Redesigning a minibinder for an SMI1/KNR4 family protein

The target was an SMI1/KNR4 family protein from Xanthocytophaga.

Target sequence: MEFISYPDLCVLLHETFPRYPLDRLNRYDITPATFEKIAELYNLPLPYKELPELLAFEEDTEKLYTKLFGETSVKDGKLIIITDEFIKEKKFAVMGSSYLHTFIHDYYSETYGMSLFQPLDVVFWYVDQKLLLLVHHEGYYAWLSYNWCKRNIR

Starting binder: MKEILKALIEIIFPLFRFYKKLREELADRLDDDGADNKELEEEYERVKAIFDILLDLYKELKKKLR

Here is the predicted structure of the unmutated complex.
Amino acid sequence: MEFISYPDLCVLLHETFPRYPLDRLNRYDITPATFEKIAELYNLPLPYKELPELLAFEEDTEKLYTKLFGETSVKDGKLIIITDEFIKEKKFAVMGSSYLHTFIHDYYSETYGMSLFQPLDVVFWYVDQKLLLLVHHEGYYAWLSYNWCKRNIR
Amino acid sequence: MKEILKALIEIIFPLFRFYKKLREELADRLDDDGADNKELEEEYERVKAIFDILLDLYKELKKKLR
Repeated sequence: MEFISYPDLCVLLHETFPRYPLDRLNRYDITPATFEKIAELYNLPLPYKELPELLAFEEDTEKLYTKLFGETSVKDGKLIIITDEFIKEKKFAVMGSSYLHTFIHDYYSETYGMSLFQPLDVVFWYVDQKLLLLVHHEGYYAWLSYNWCKRNIR
Repeated sequence: MKEILKALIEIIFPLFRFYKKLREELADRLDDDGADNKELEEEYERVKAIFDILLDLYKELKKKLR
């Protein structure tokens, strides 16, 4: 497990989504709202689903993990995790995607004393799969795919 | 002691959503104004500072309950 700096994350996001200005990435926190604006800019579907358990006080982390990932296989590849704690620390965890379950239960809970999924936002960026999971503080989640044809990439 | 800490955590939990929403609304207003509004920028930074304090407090309280 490694960490990427805030400036390096912003550059990587801008290289991936060049229509979204780098100065806005640097100025505001990177949240699900960031990717909602990116999805709109690129005309990508963003099918949010409700998960009321995200709003429940101190819900079981393994239950939330199963509901979020139980219908979608975890893909091998580079995973970047964006949370409010990482934004505050100006560094973001980078790992192989197969490490995610261990990271949630062993590293994140020990380091921060809180669930990765509650009460705030988290973004899971599967860089190699061109896929993001957005977990919204209002109790919604969405998988965002940006694996599109050559005409939509610049 | 434990009940007091738990009650504080239960009060803080919904405040995160309030400050997240407020911060997002301020960011949207700053985008509309093209970042010309210094007072709005200062309010955005104040709301972010309050959010960061709540996050630190929540984390400390959760660790004390262990």

Nothing here was tested at the bench: every structure and every effect on binding is a model's prediction.

Round 1. The starting binder, the first parent, received D28K/Y44I/L55W. Its Asp28, in helix 1, had paired with target Lys37, while Tyr44 and Leu55, in helix 2, lay against the target's Tyr28 and its patch around Met114 and Leu120, respectively. Predicted affinity stayed about flat, and the parent was kept. The binder shifted, losing steady contact at 28 and 44, but Trp55 hydrogen-bonded to target Glu85 and reached Pro119, perhaps compensating.

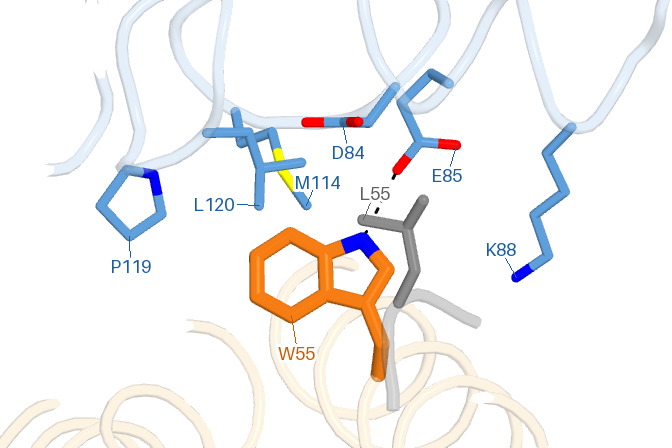
L55W near target Glu85, Met114, Pro119 and Leu120, with the old side chain gray, the new one orange and target residues blue. Throughout, dashed lines are the polar contacts of just the one model drawn; the text goes by what most predictions agree on, which may be fewer bonds.

Round 2. I9L/K20D/A27D/D31N changed helix 1. Ile9 had touched target Phe57, Lys20 had formed salt bridges with target Asp84 and Asp121, Ala27 had met target Tyr28, and Asp31 had held target Arg24 and Tyr28. The outcome was a predicted loss of binding, so the parent stayed. Leu9 kept its contact, but positions 27 and 31 let go. Asp20 hydrogen-bonded to target His137 yet gave up both salt bridges; an acid probably suits that acidic site poorly.

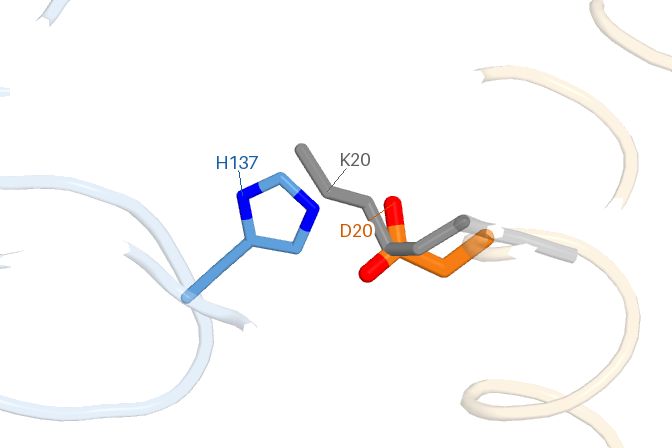
K20D beside target His137.

Round 3. L30E/D31R/E41W/K48R replaced Leu30 and Asp31, both against target Tyr28, and helix 2's Glu41 and Lys48, paired with target Arg27 and Asp29. When these entered the parent, predicted binding weakened, and they were dropped. The binder moved, three of the new residues found no lasting partner, and Arg31 faced target Arg24, likely turning attraction into repulsion.

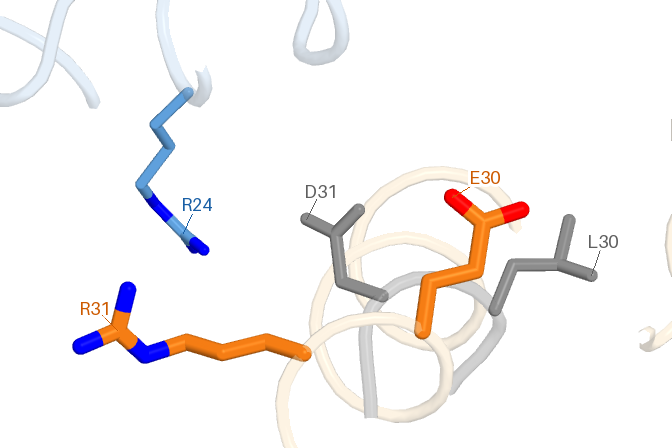
D31R and L30E with target Arg24.

Round 4. R17E/D56V altered Arg17 in helix 1, which had rested on target Leu55, His137 and Glu138, and Asp56 in helix 2, paired with target Lys88. Computed affinity went down, and neither mutation was kept. Glu17 only grazed His137, and Val56 could not form a salt bridge. Either loss could be responsible.

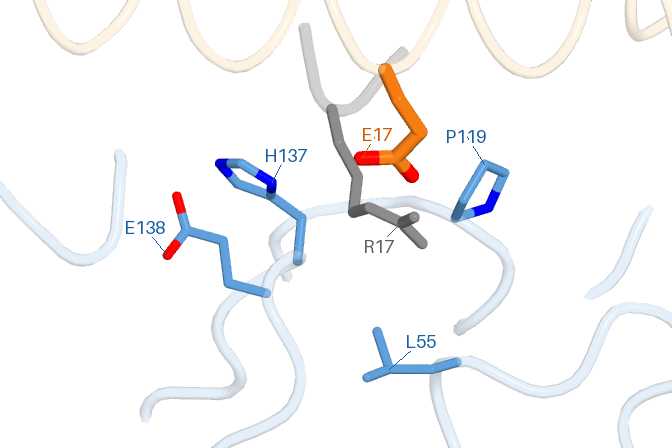
R17E among target Leu55, Pro119, His137 and Glu138.

Round 5. E10Y/D31N/E41R/R66K changed Glu10, against target Phe57; Asp31 and Glu41, paired with target Arg24 and Arg27; and the terminal Arg66, hydrogen-bonded to the backbone of target Ser109. The result was weaker predicted binding, leaving the parent in place. Tyr10 and Lys66 made only glancing contact. Asn31 kept a backbone hydrogen bond to Arg24, but both salt bridges vanished and Arg41 sat near Arg27, a plausible electrostatic penalty.

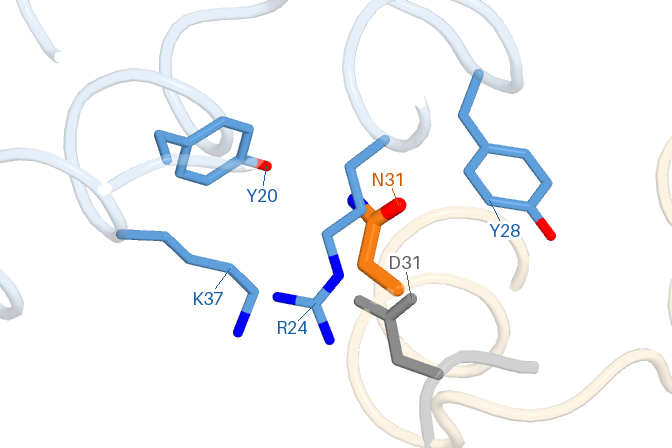
D31N near target Arg24, Tyr28 and Lys37.

Round 6. R23Y/D28G/Y44M/D52E spanned both helices. Arg23 had bridged target Asp29 and Asp84, while Asp28, Tyr44 and Asp52 had met target Lys37, Tyr28 and Lys88, respectively. With these in the parent, modelled binding was essentially unchanged, and they were not adopted. Tyr23 hydrogen-bonded to the Asp29 backbone, and Met44 and Glu52 kept their predecessors' partners, which may have offset the lost salt bridges.

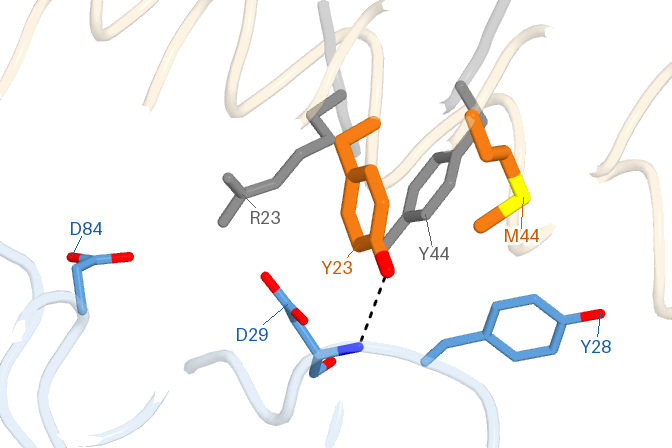
R23Y and Y44M with target Tyr28, Asp29 and Asp84.

Round 7. I9A/K20Y/D31M returned to helix 1, where Ile9 touched target Phe57, Lys20 paired with target Asp84 and Asp121, and Asp31 with target Arg24. Predicted affinity went up, making this the new parent. Ala9 still reached Phe57. Tyr20 lay across target Leu120 and His137 while hydrogen-bonding to Asp84 and the Asp121 backbone, and Met31 spread over target Arg24, Tyr28 and Lys37. Broader packing apparently repaid the lost salt bridges, though no one mutation can be credited.

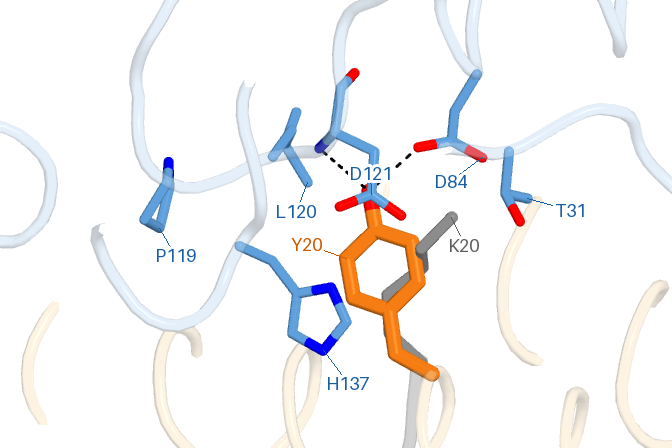
K20Y among target Asp84, Leu120, Asp121 and His137.

Round 8. K6L/R17N/A35R/K59V replaced Lys6, on target Phe57; Arg17, on target His137 and Glu138; loop residue Ala35, brushing target Arg27; and helix 2's Lys59, which paired with target Glu85 and touched Tyr112 and Met114. The outcome was a drop in predicted binding, and the set was discarded. Asn17 hydrogen-bonded to both old partners, Val59 touched target Met114 and Pro119, and Arg35 found nothing steady. The binder shifted, and although Leu6 stayed on Phe57, its neighbours slipped off, a possible cause.

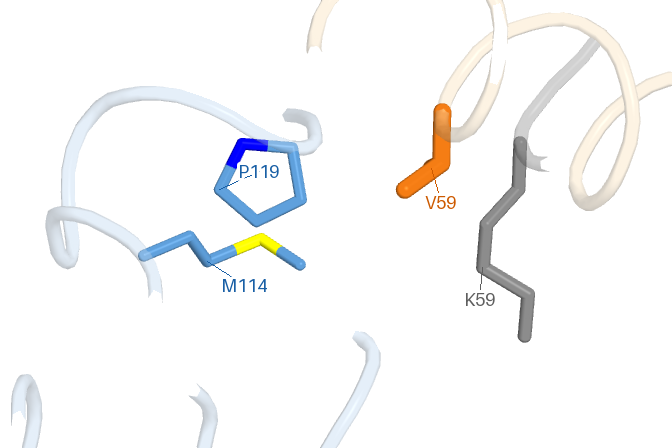
K59V beside target Met114 and Pro119.

Round 9. K6A/F16G/R23L shortened three helix 1 side chains: Lys6 on target Phe57, Phe16 on target Pro119 and Leu120, and Arg23 between target Asp29 and Asp84. Once they were introduced, predicted binding weakened sharply, and the parent stood. The variant could not be placed reliably, so its contacts are unknown. Losing the Phe16 ring is one suspect, especially as glycine also destabilizes helices.

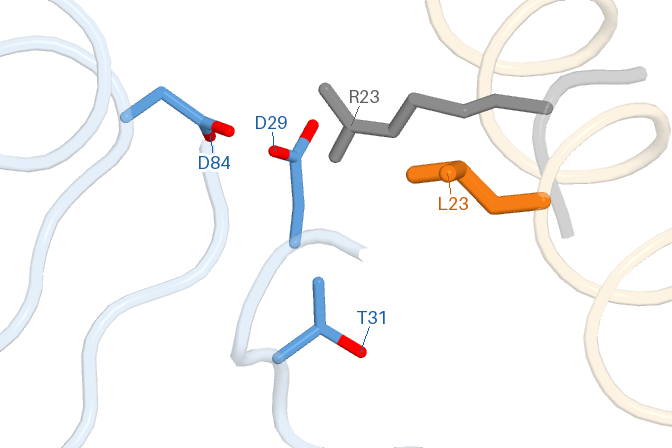
R23L with target Asp29, Thr31 and Asp84.

Round 10. A35G/L57K changed the loop's Ala35, which grazed target Arg27, and helix 2's Leu57, which had no regular target partner. Modelled affinity rose, and both mutations were carried forward. Gly35 made a backbone hydrogen bond to Arg27, perhaps allowed by glycine's flexibility. Lys57 stayed off the interface, so contacts cannot explain any part it played.

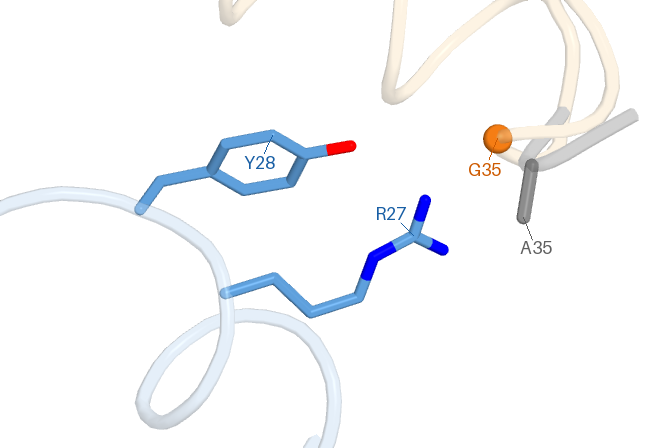
A35G near target Arg27 and Tyr28.

Round 11. E24R/A27E/L55S/K59M changed both helices. Glu24 had sat near the like-charged target Asp121, Ala27 on target Tyr28, Leu55 on target Met114 and Leu120, and Lys59 against target Glu85 and Met114. The outcome was a predicted gain in binding, giving a new parent. Arg24 formed salt bridges with target Asp29, Asp84 and Asp121, so relieving repulsion is an attractive explanation. Glu27 hydrogen-bonded to the Asp29 backbone despite their matching charges, Met59 retained the packing, and Ser55 only skimmed Glu85.

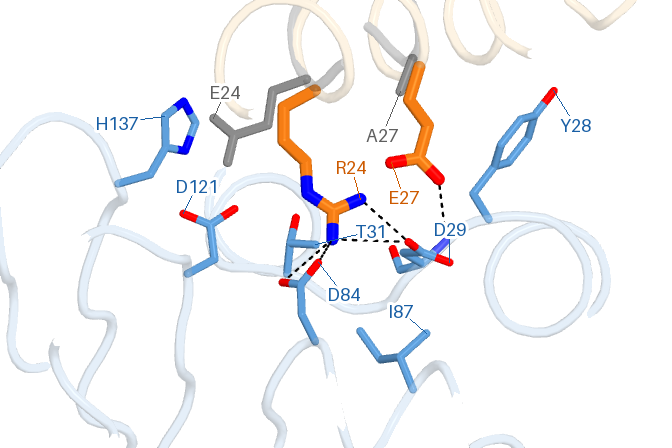
E24R and A27E among target Tyr28, Asp29, Asp84 and Asp121.

Round 12. K6F/F16N/F51V/K63R replaced Lys6, on target Phe57 and Glu58; Phe16, on target Pro119 and Leu120; and helix 2's Phe51 and Lys63, brushing target Leu120 and hydrogen-bonded to the target's Thr111 backbone, respectively. When these went into the parent, predicted binding fell steeply, and they were rejected. The binder shifted. Phe6 and Arg63 still touched the target but lost the salt bridge and hydrogen bond, and Val51 lost contact. Asn16 turned to target His137, suggesting the nonpolar patch needed the ring.

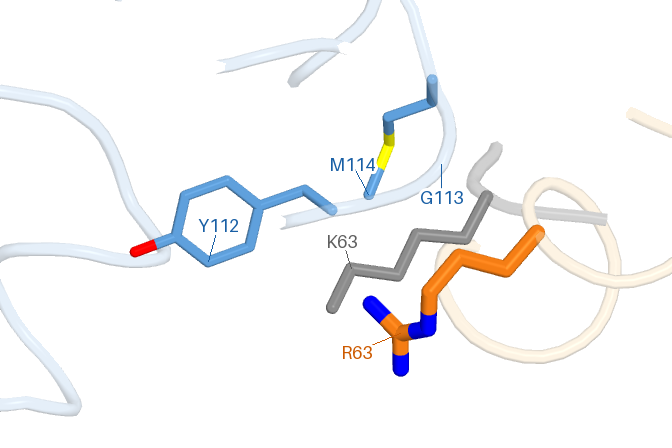
K63R near target Tyr112, Gly113 and Met114.

Round 13. E10K/I11K/F13Y/L22I lay in helix 1. Glu10 had touched target Phe57, and Phe13 had covered target Leu55, Ala56, Phe57 and Pro119; Ile11 and Leu22 had no stable target contacts. Computed affinity went up, and this became the parent. Lys10 stayed on Phe57, and positions 11 and 22 remained uninvolved. Tyr13 kept the ring's packing and added hydrogen bonds to the Leu55 and Ala56 backbone, the likeliest benefit, although the binder's Tyr20 and Arg24 lost some polar contacts.

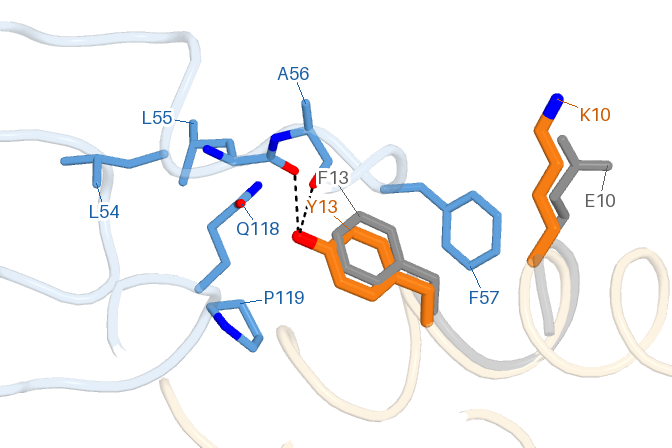
F13Y and E10K with target Leu55, Ala56, Phe57 and Pro119.

Round 14. R17E/E27F/D28N/L30F also fell in helix 1. Arg17 had lain on target Leu55 and Pro119, Glu27 and Leu30 had hydrogen-bonded to target Asp29 and Tyr28, and Asp28 had no steady partner. The result was a large predicted loss of binding, so the parent remained. Both phenylalanines packed against Tyr28 and Asn28 met target Lys37, but the binder moved and Tyr13 lost its backbone hydrogen bonds. Glu17 sat near target Glu138, where repulsion may have contributed.

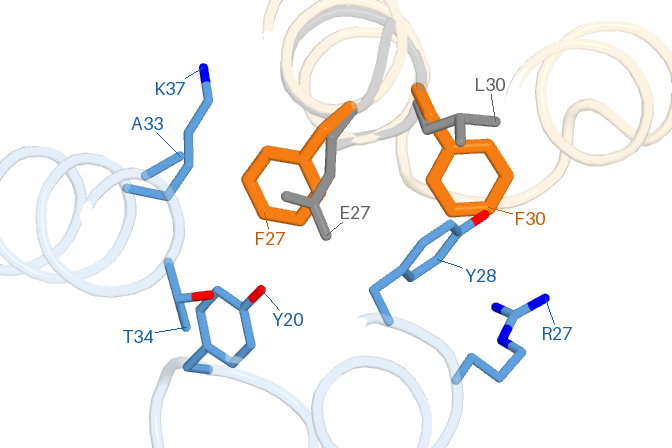
E27F and L30F near target Tyr28, Ala33, Thr34 and Lys37.

Round 15. D28E/K62V changed the unengaged Asp28 and helix 2's Lys62, which paired with target Glu59. With this pair added, modelled binding weakened, and the parent was retained. Glu28 reached target Ala33, but Val62 only brushed target Gly113 and Met114. The missing salt bridge probably mattered, and valine is also a poor helix former.

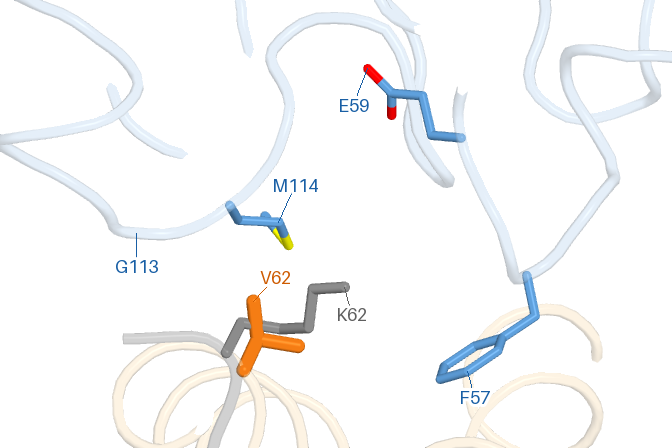
K62V near target Glu59, Gly113 and Met114.

Round 16. F16E/E27S replaced two helix 1 residues: Phe16, on target Met114, Pro119 and Leu120, and Glu27, on target Tyr28 and Asp29. Predicted affinity plunged, and neither was kept. Glu16 hardly reached Leu120, and Ser27 lost contact. A charge likely fits that greasy patch badly, and all three variants lacking Phe16 fared far worse, though each carried other mutations.

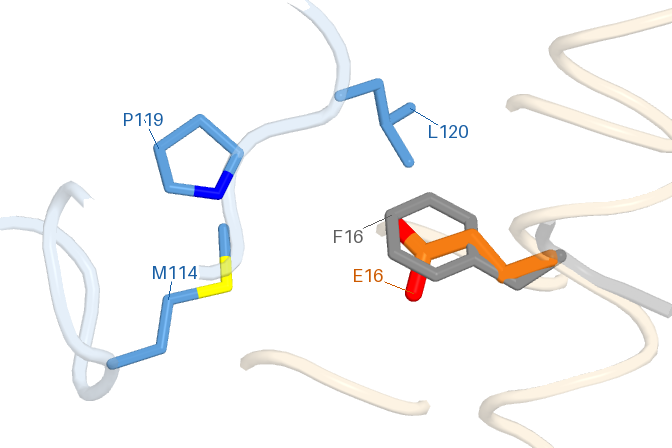
F16E beside target Met114, Pro119 and Leu120.

The best design came from round 13 and combined the mutations of rounds 7, 10, 11 and 13. It was predicted to bind far better than the starting binder, with a confidently modelled interface.

Final binder: MKEILKALAKKIYPLFRFYYKIRRELEDRLMDDGGDNKELEEEYERVKAIFDILSDKYMELKKKLR

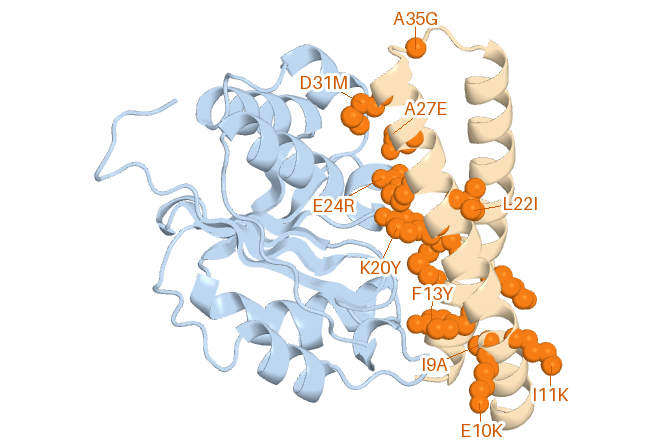
The final complex, with the target pale blue, the binder pale orange and side chains that differ from the start shown as orange spheres.

Since mutations always came in groups, the lessons about single positions are inferences. The predictions favor an aromatic stripe along the binder's helix 1: Phe16 on target Met114, Pro119 and Leu120, flanked by Tyr13 and Tyr20, which combine packing with hydrogen bonds. They favor arginines at binder positions 23 and 24 facing the acidic area around target Asp29 and Asp84, although tyrosine was tolerated at 23. Toward the loop, they favor binder Glu27 and Met31 over target Tyr28, followed by a flexible Gly35. Elsewhere they favor keeping binder Lys6 and Lys62 near target Glu58 and Glu59, Arg17 on target Leu55 and Pro119, and Met59 on target Met114, while binder position 55 accepted both large and small residues. They disfavor small or polar residues at binder position 16, acids at 17 and 20, and arginines at 31 and 41, opposite the target's own Arg24 and Arg27.